Biochemist: The target is a carboxymuconolactone decarboxylase-like domain-containing protein from the Terrabacteria group.

Target sequence: MKERINLYQTAPEAVKLMLQFEEYKNTTGFDPKLIELIKIRSSQINKCAYCLDMHTKDARAIGETEQRIYCLNAWRESPFYNDAERAALELTEAVTSISTNGVPNHVYEFVRKHFDEKQFVDLIVLINTINSWNRLAISVSNVPGQYKPVTQQ

Starting minibinder: SEFMKVLAEVVAVVLKNAPNYNMHKHFWQLEKLIEKGDEKKAYKKMRMLLSDEHFYDSFLEFAKKNGIEEIVDKLIELALSQ

Folding the sequences together gives this model.
Amino acid sequence: MKERINLYQTAPEAVKLMLQFEEYKNTTGFDPKLIELIKIRSSQINKCAYCLDMHTKDARAIGETEQRIYCLNAWRESPFYNDAERAALELTEAVTSISTNGVPNHVYEFVRKHFDEKQFVDLIVLINTINSWNRLAISVSNVPGQYKPVTQQ
Amino acid sequence: SEFMKVLAEVVAVVLKNAPNYNMHKHFWQLEKLIEKGDEKKAYKKMRMLLSDEHFYDSFLEFAKKNGIEEIVDKLIELALSQ
Repeated sequence: MKERINLYQTAPEAVKLMLQFEEYKNTTGFDPKLIELIKIRSSQINKCAYCLDMHTKDARAIGETEQRIYCLNAWRESPFYNDAERAALELTEAVTSISTNGVPNHVYEFVRKHFDEKQFVDLIVLINTINSWNRLAISVSNVPGQYKPVTQQ
Repeated sequence: SEFMKVLAEVVAVVLKNAPNYNMHKHFWQLEKLIEKGDEKKAYKKMRMLLSDEHFYDSFLEFAKKNGIEEIVDKLIELALSQ
């Protein structure tokens, strides 16, 4: 297994910008488990193995269950997610695949039942962040498997 | 302080040469703490990283590959002392 480019050594300034973008999550007040669900779901849709490996490990490290991860790809058919999580997942799918149908009005309305206007924008920023990482990781063929979360967070 | 000066020097090398996401991310977070002058949090974070066996081994390997074993050994000594 080989990567095309070592992103971190080749373009450390680009990585720094992405890490600053990631720090936006600290302004949102969102449950870290919700943030990881968004990251995993986007990574499933984009088929980013590197990001799936990382964020399933990160989710497990903060107490997410295996079953909620295993079933996330089929979340609509599963009783494991509350309505706020379902709203965030619906928006994640719409924004990740934005060229398909944009963000339909019924998705916006569902999200607004659980998130105010600022939180709606916050979700979009979080979704954009993981989508940007997915694109970088796929484009440079980052190799999954080596990542290990630091055990204390 | 001596800890913060040594840490800043190591952070600069890591951020220029980081081999992976995890090492780049954690040292970028340390850089932010250095910029704020938050020695207590920098010390705590460095001790946490060193207590993780996989990170510790990776960090020592990085030090060897980049020829900075001496300053990394000093950092570890300072981070682990009370």

Structural biologist: All the structures and binding effects here are computed, and however plausible, none is measured.

Biochemist: The first candidate is Y21L. In the binder's second helix, Y21 packs against target Y8, L19, M54 and W133.

Structural biologist: Predicted affinity falls, and no reliable pose emerges. Leucine is probably too small to replace a ring among those hydrophobic residues. The starting design remains our reference.

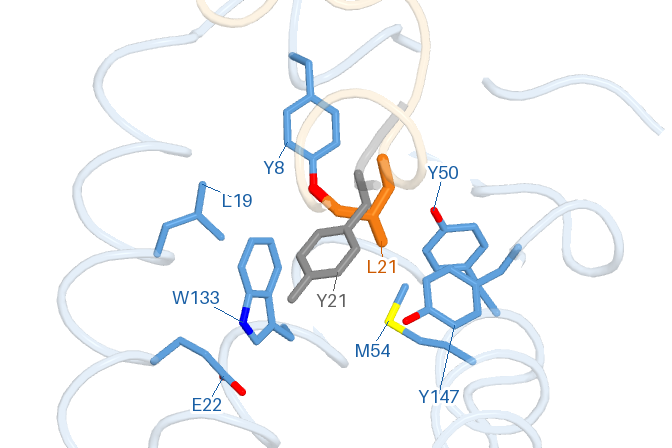
Y21L near target Y8, L19, M54 and W133, with the old side chain gray, the new one orange and target residues blue. Dashes in these pictures mark polar contacts in a single prediction; only those that persist from model to model count as bonds in the text.

Biochemist: What about A18V? This loop alanine only grazes target N6, Y8 and Q9.

Structural biologist: It lowers predicted affinity and leaves the pose uncertain. A branched side chain may crowd the loop.

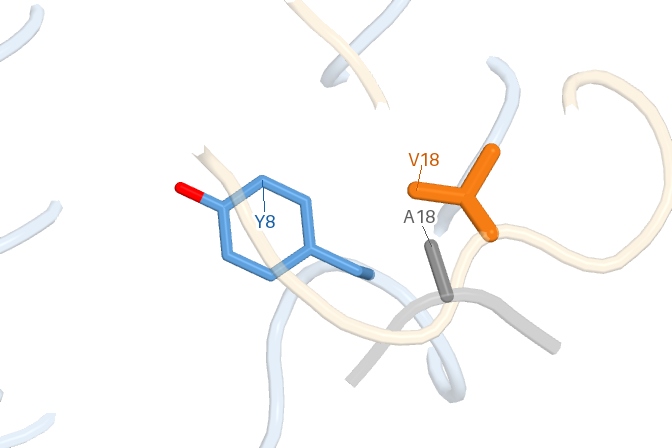
A18V beside target Y8.

Biochemist: H26R changes a second-helix histidine resting on target V150.

Structural biologist: Predicted affinity falls, without a trustworthy pose. A flexible, charged arginine may be a poor partner for valine.

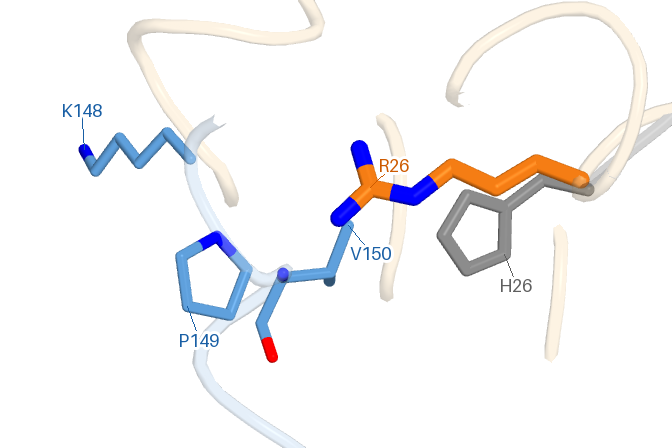
H26R laid onto the earlier design's pose, near target K148, P149 and V150.

Biochemist: And Q29R/L49M? Q29, in the second helix, brushes target E23, while L49, in the third, sits against target V150.

Structural biologist: The pair brings predicted affinity down. Arginine could in principle pair with E23, but there is no dependable pose to inspect, and neither mutation can be singled out.

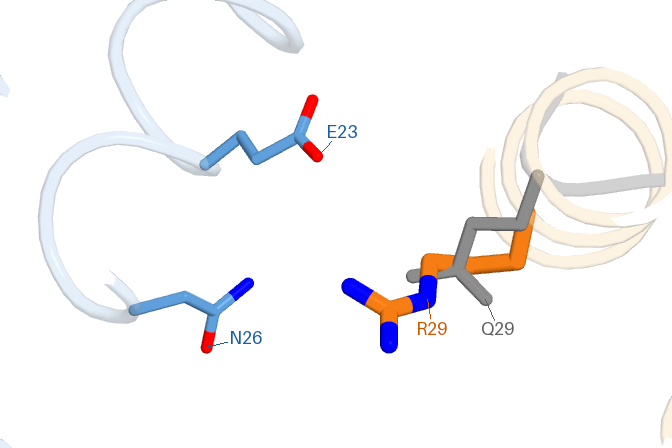
Q29R near target E23 and N26.

Biochemist: Next is D52S/K65E. Loop residue D52 lies against target V150, and K65, in the fourth helix, makes no lasting target contact.

Structural biologist: Predicted affinity rises, making this the reference. S52 hardly reaches V150, and E65 stays off the interface. Removing a charge beside valine might help, but the contacts offer no clear explanation.

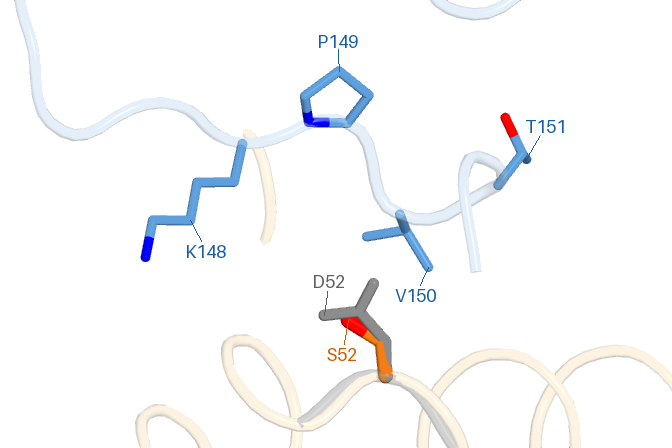
D52S near target K148, P149, V150 and T151.

Biochemist: What does H24F do? That second-helix histidine contacts target Y8, P12 and V15.

Structural biologist: Predicted affinity rises sharply, and we carry it forward. F24 keeps those partners and adds target K16 and L19. A nonpolar ring probably suits this largely hydrophobic patch better than polar histidine. Nearby, binder A18 gains backbone hydrogen bonds to target N6 and Q9, while binder P19 loses its bond to N6.

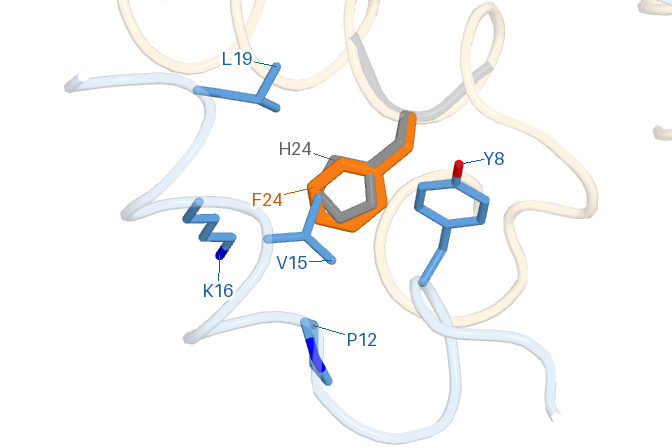
H24F among target Y8, P12, V15, K16 and L19.

Biochemist: Now H26W/L49M. H26 leans on target V150, which L49 only just reaches.

Structural biologist: There is a large fall in predicted affinity. W26 still meets V150, but M49 has no steady contact, binder M48 loses V150, and binder K25 comes near the target's own K25. Disturbed packing and charge repulsion could both contribute, and either mutation could be responsible.

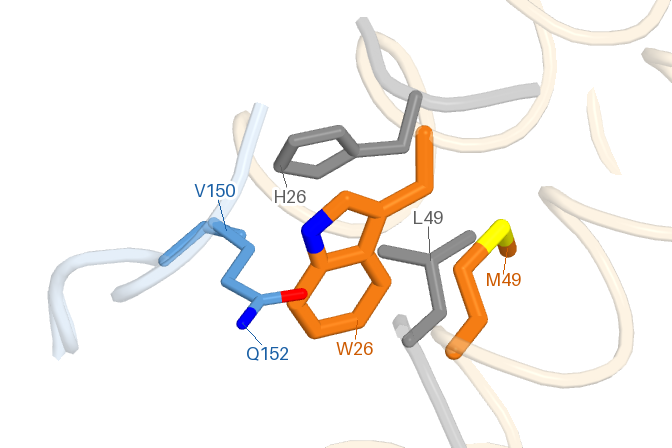
H26W/L49M near target V150 and Q152.

Biochemist: How about Y21I/M48R? Y21 sits against target Y8, L19, M54 and W133, and third-helix M48 against target V150.

Structural biologist: Predicted affinity falls steeply. I21 retains only Y8, with packing and a backbone hydrogen bond, and R48 finds no stable partner. Binder N17 and A18 also lose their backbone bonds to the target. Losing the ring plausibly hurts, as with Y21L, though M48R may share the blame.

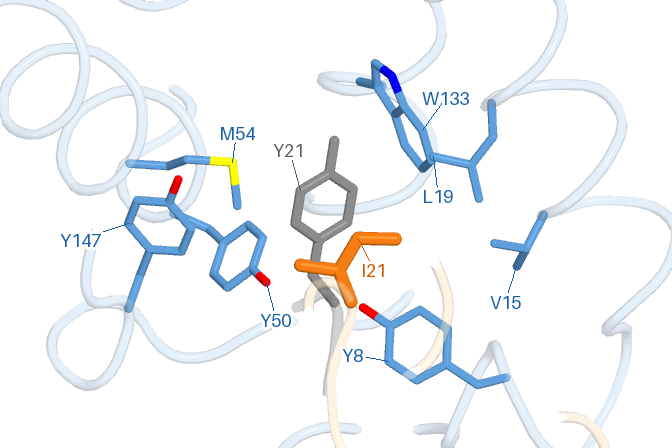
Y21I near target Y8, L19, M54 and W133.

Biochemist: P19L/N20E alters the loop before the second helix. Both old residues skim target Y8, and P19 also skims N6 and Q9.

Structural biologist: With these, predicted affinity rises, giving a new reference. Binder L19 packs against target Q9 and makes a backbone hydrogen bond to N6, while E20 still just brushes Y8. Binder K16 gains a backbone bond to Q9, as N17 loses that bond and A18 loses its bond to N6. Y21 trades target Y8 for Y147. Removing the rigid proline may let the loop settle differently.

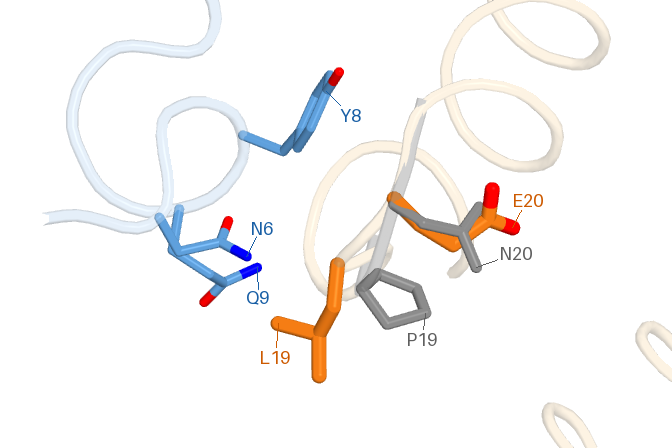
P19L/N20E beside target N6, Y8 and Q9.

Biochemist: What of K16R, in the binder's first helix? Its backbone hydrogen-bonds to target Q9.

Structural biologist: Predicted affinity holds about level, so we keep lysine. The bond persists, presumably because it doesn't involve the side chain.

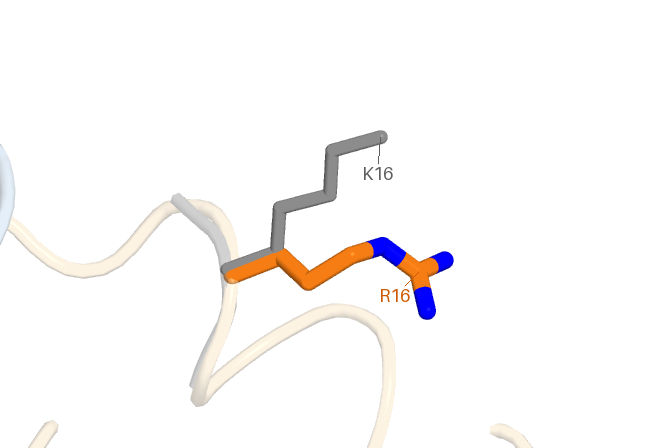
K16R, with no target residue close enough to be drawn.

Biochemist: L19P restores the proline. Binder L19 has a backbone bond to target N6 and packs against Q9.

Structural biologist: Predicted affinity falls. Proline makes only glancing contact with target N6 and Y8, and the backbone bond to Q9 shifts from binder K16 back to N17. Since E20 remains, position 19 itself matters, and probably contributed to the earlier gain.

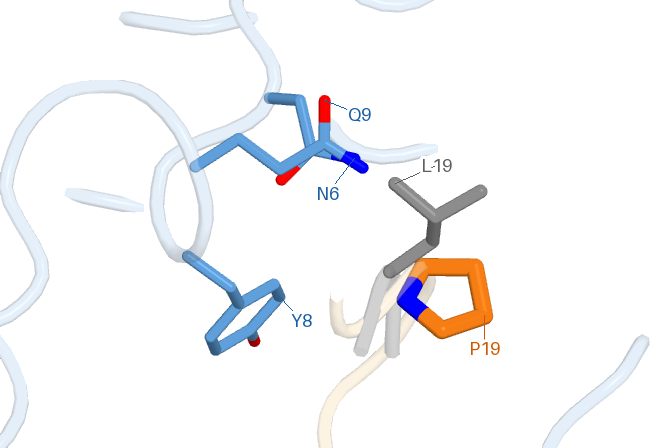
L19P near target N6, Y8 and Q9.

Biochemist: And W28D? This second-helix tryptophan covers target K16, L19, Q20 and E23.

Structural biologist: Down goes predicted affinity. D28 reaches only L19, and binder Q29 loses a hydrogen bond to E23, although binder E31 gains a salt bridge to target K16. Aspartate probably covers too little surface, and its charge may sit badly near E23.

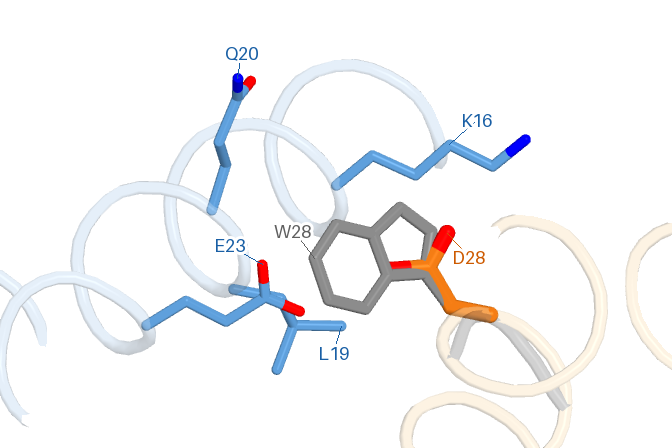
W28D facing target K16, L19, Q20 and E23.

Biochemist: Consider Y21F/N22Y. Y21 now contacts target M54, W133 and Y147. Its neighbor N22 rests on Y147 and hydrogen-bonds to the backbone of target K148.

Structural biologist: The fall in predicted affinity is large. F21 keeps M54 and W133 but exchanges Y147 for target Y8 and L19. Y22 keeps Y147 without the K148 bond, and binder K16 and A18 lose their bonds to target Q9. Those missing bonds may explain it, but I can't separate the two mutations.

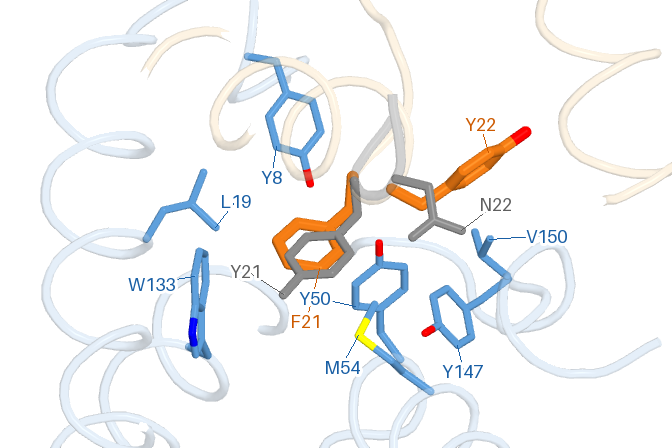
Y21F/N22Y near target Y8, L19, M54, W133 and Y147.

Biochemist: L19P/S52D restores two starting residues. Binder L19 engages target N6 and Q9, while S52 lightly touches target V150 and T151.

Structural biologist: Predicted affinity falls. D52 packs against V150 and hydrogen-bonds to the T151 backbone. P19 keeps the backbone bond to N6, but the packing on Q9 goes, as does binder K16's bond to it. L19P alone also loses ground, so this says little about position 52.

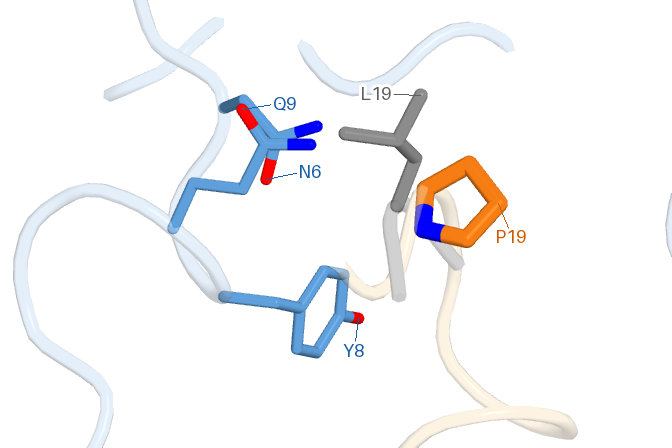
L19P beside target N6, Y8 and Q9.

Biochemist: What about N22Y/F24L? N22 contacts target Y147 and K148, and F24 spans target Y8, P12, V15, K16 and L19.

Structural biologist: Predicted affinity falls a long way, and no convincing pose remains. Leucine may underfill the patch, and tyrosine may again forfeit the K148 bond. Both candidates containing N22Y fare badly, but neither tests it alone.

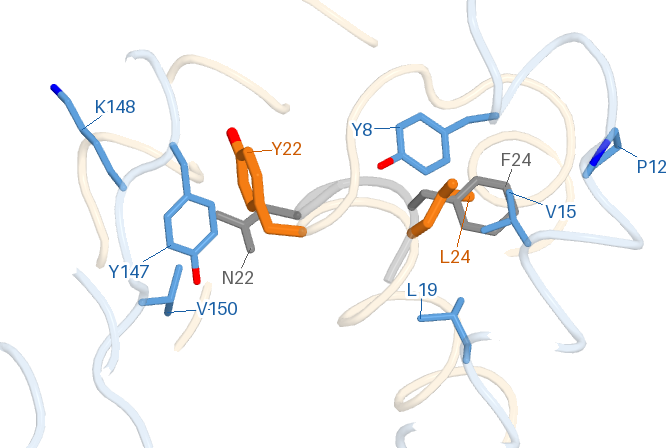
N22Y/F24L near target Y8, P12, V15, L19, Y147 and K148.

Biochemist: And L19Q, replacing the binder leucine that meets target N6 and Q9?

Structural biologist: Predicted affinity is essentially unchanged, so leucine stays. Glutamine preserves both contacts, and binder N17 regains a backbone bond to Q9. This position seems to need a flexible residue that reaches Q9, whether polar or hydrophobic.

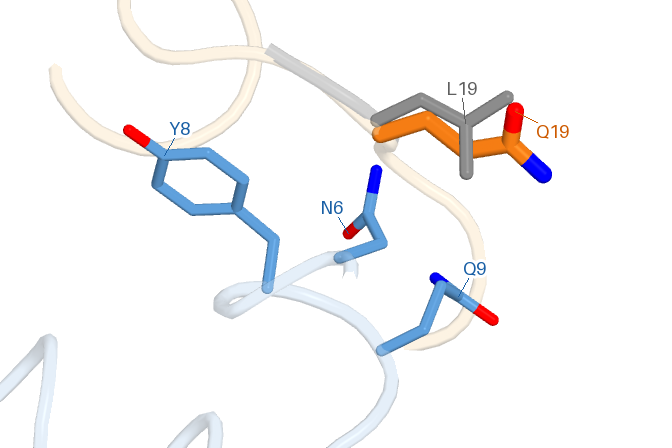
L19Q beside target N6, Y8 and Q9.

Biochemist: Which design comes out best overall?

Structural biologist: The one carrying P19L/N20E/H24F/D52S/K65E. Its modelled interface is confident, and its predicted affinity is far above the starting design's.

Its sequence is: SEFMKVLAEVVAVVLKNALEYNMFKHFWQLEKLIEKGDEKKAYKKMRMLLSSEHFYDSFLEFAKENGIEEIVDKLIELALSQ

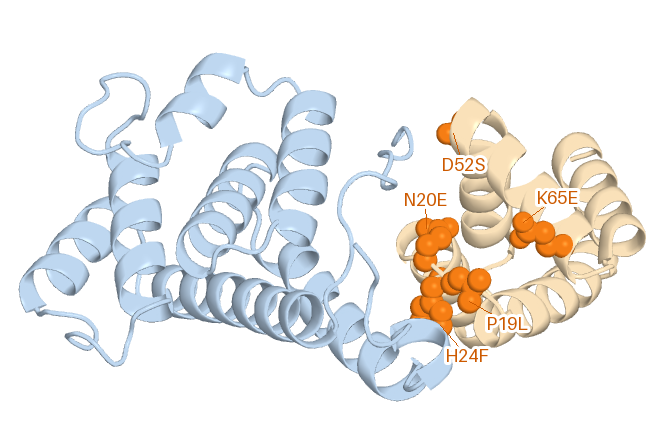
The final complex, with the target pale blue, the binder pale orange and side chains that differ from the start as orange spheres.

Biochemist: So what does this target want from a binder?

Structural biologist: The predictions favor aromatic side chains along the binder's second helix: Y21 against target M54, W133 and Y147, F24 on the patch around target P12 and V15, and W28 across target K16, L19, Q20 and E23. They favor leucine or glutamine at binder 19 and a small residue at 18, in a loop whose backbone bonds to target N6 and Q9.

Toward the target's C-terminal end, they support keeping binder H26 against V150 and, more tentatively, N22 for its bond to K148 and M48 against Q152. The benefit of S52 and E65 is seen only as a pair. They argue against shrinking the aromatic residues, and against proline at 19, valine at 18 or arginine at 26.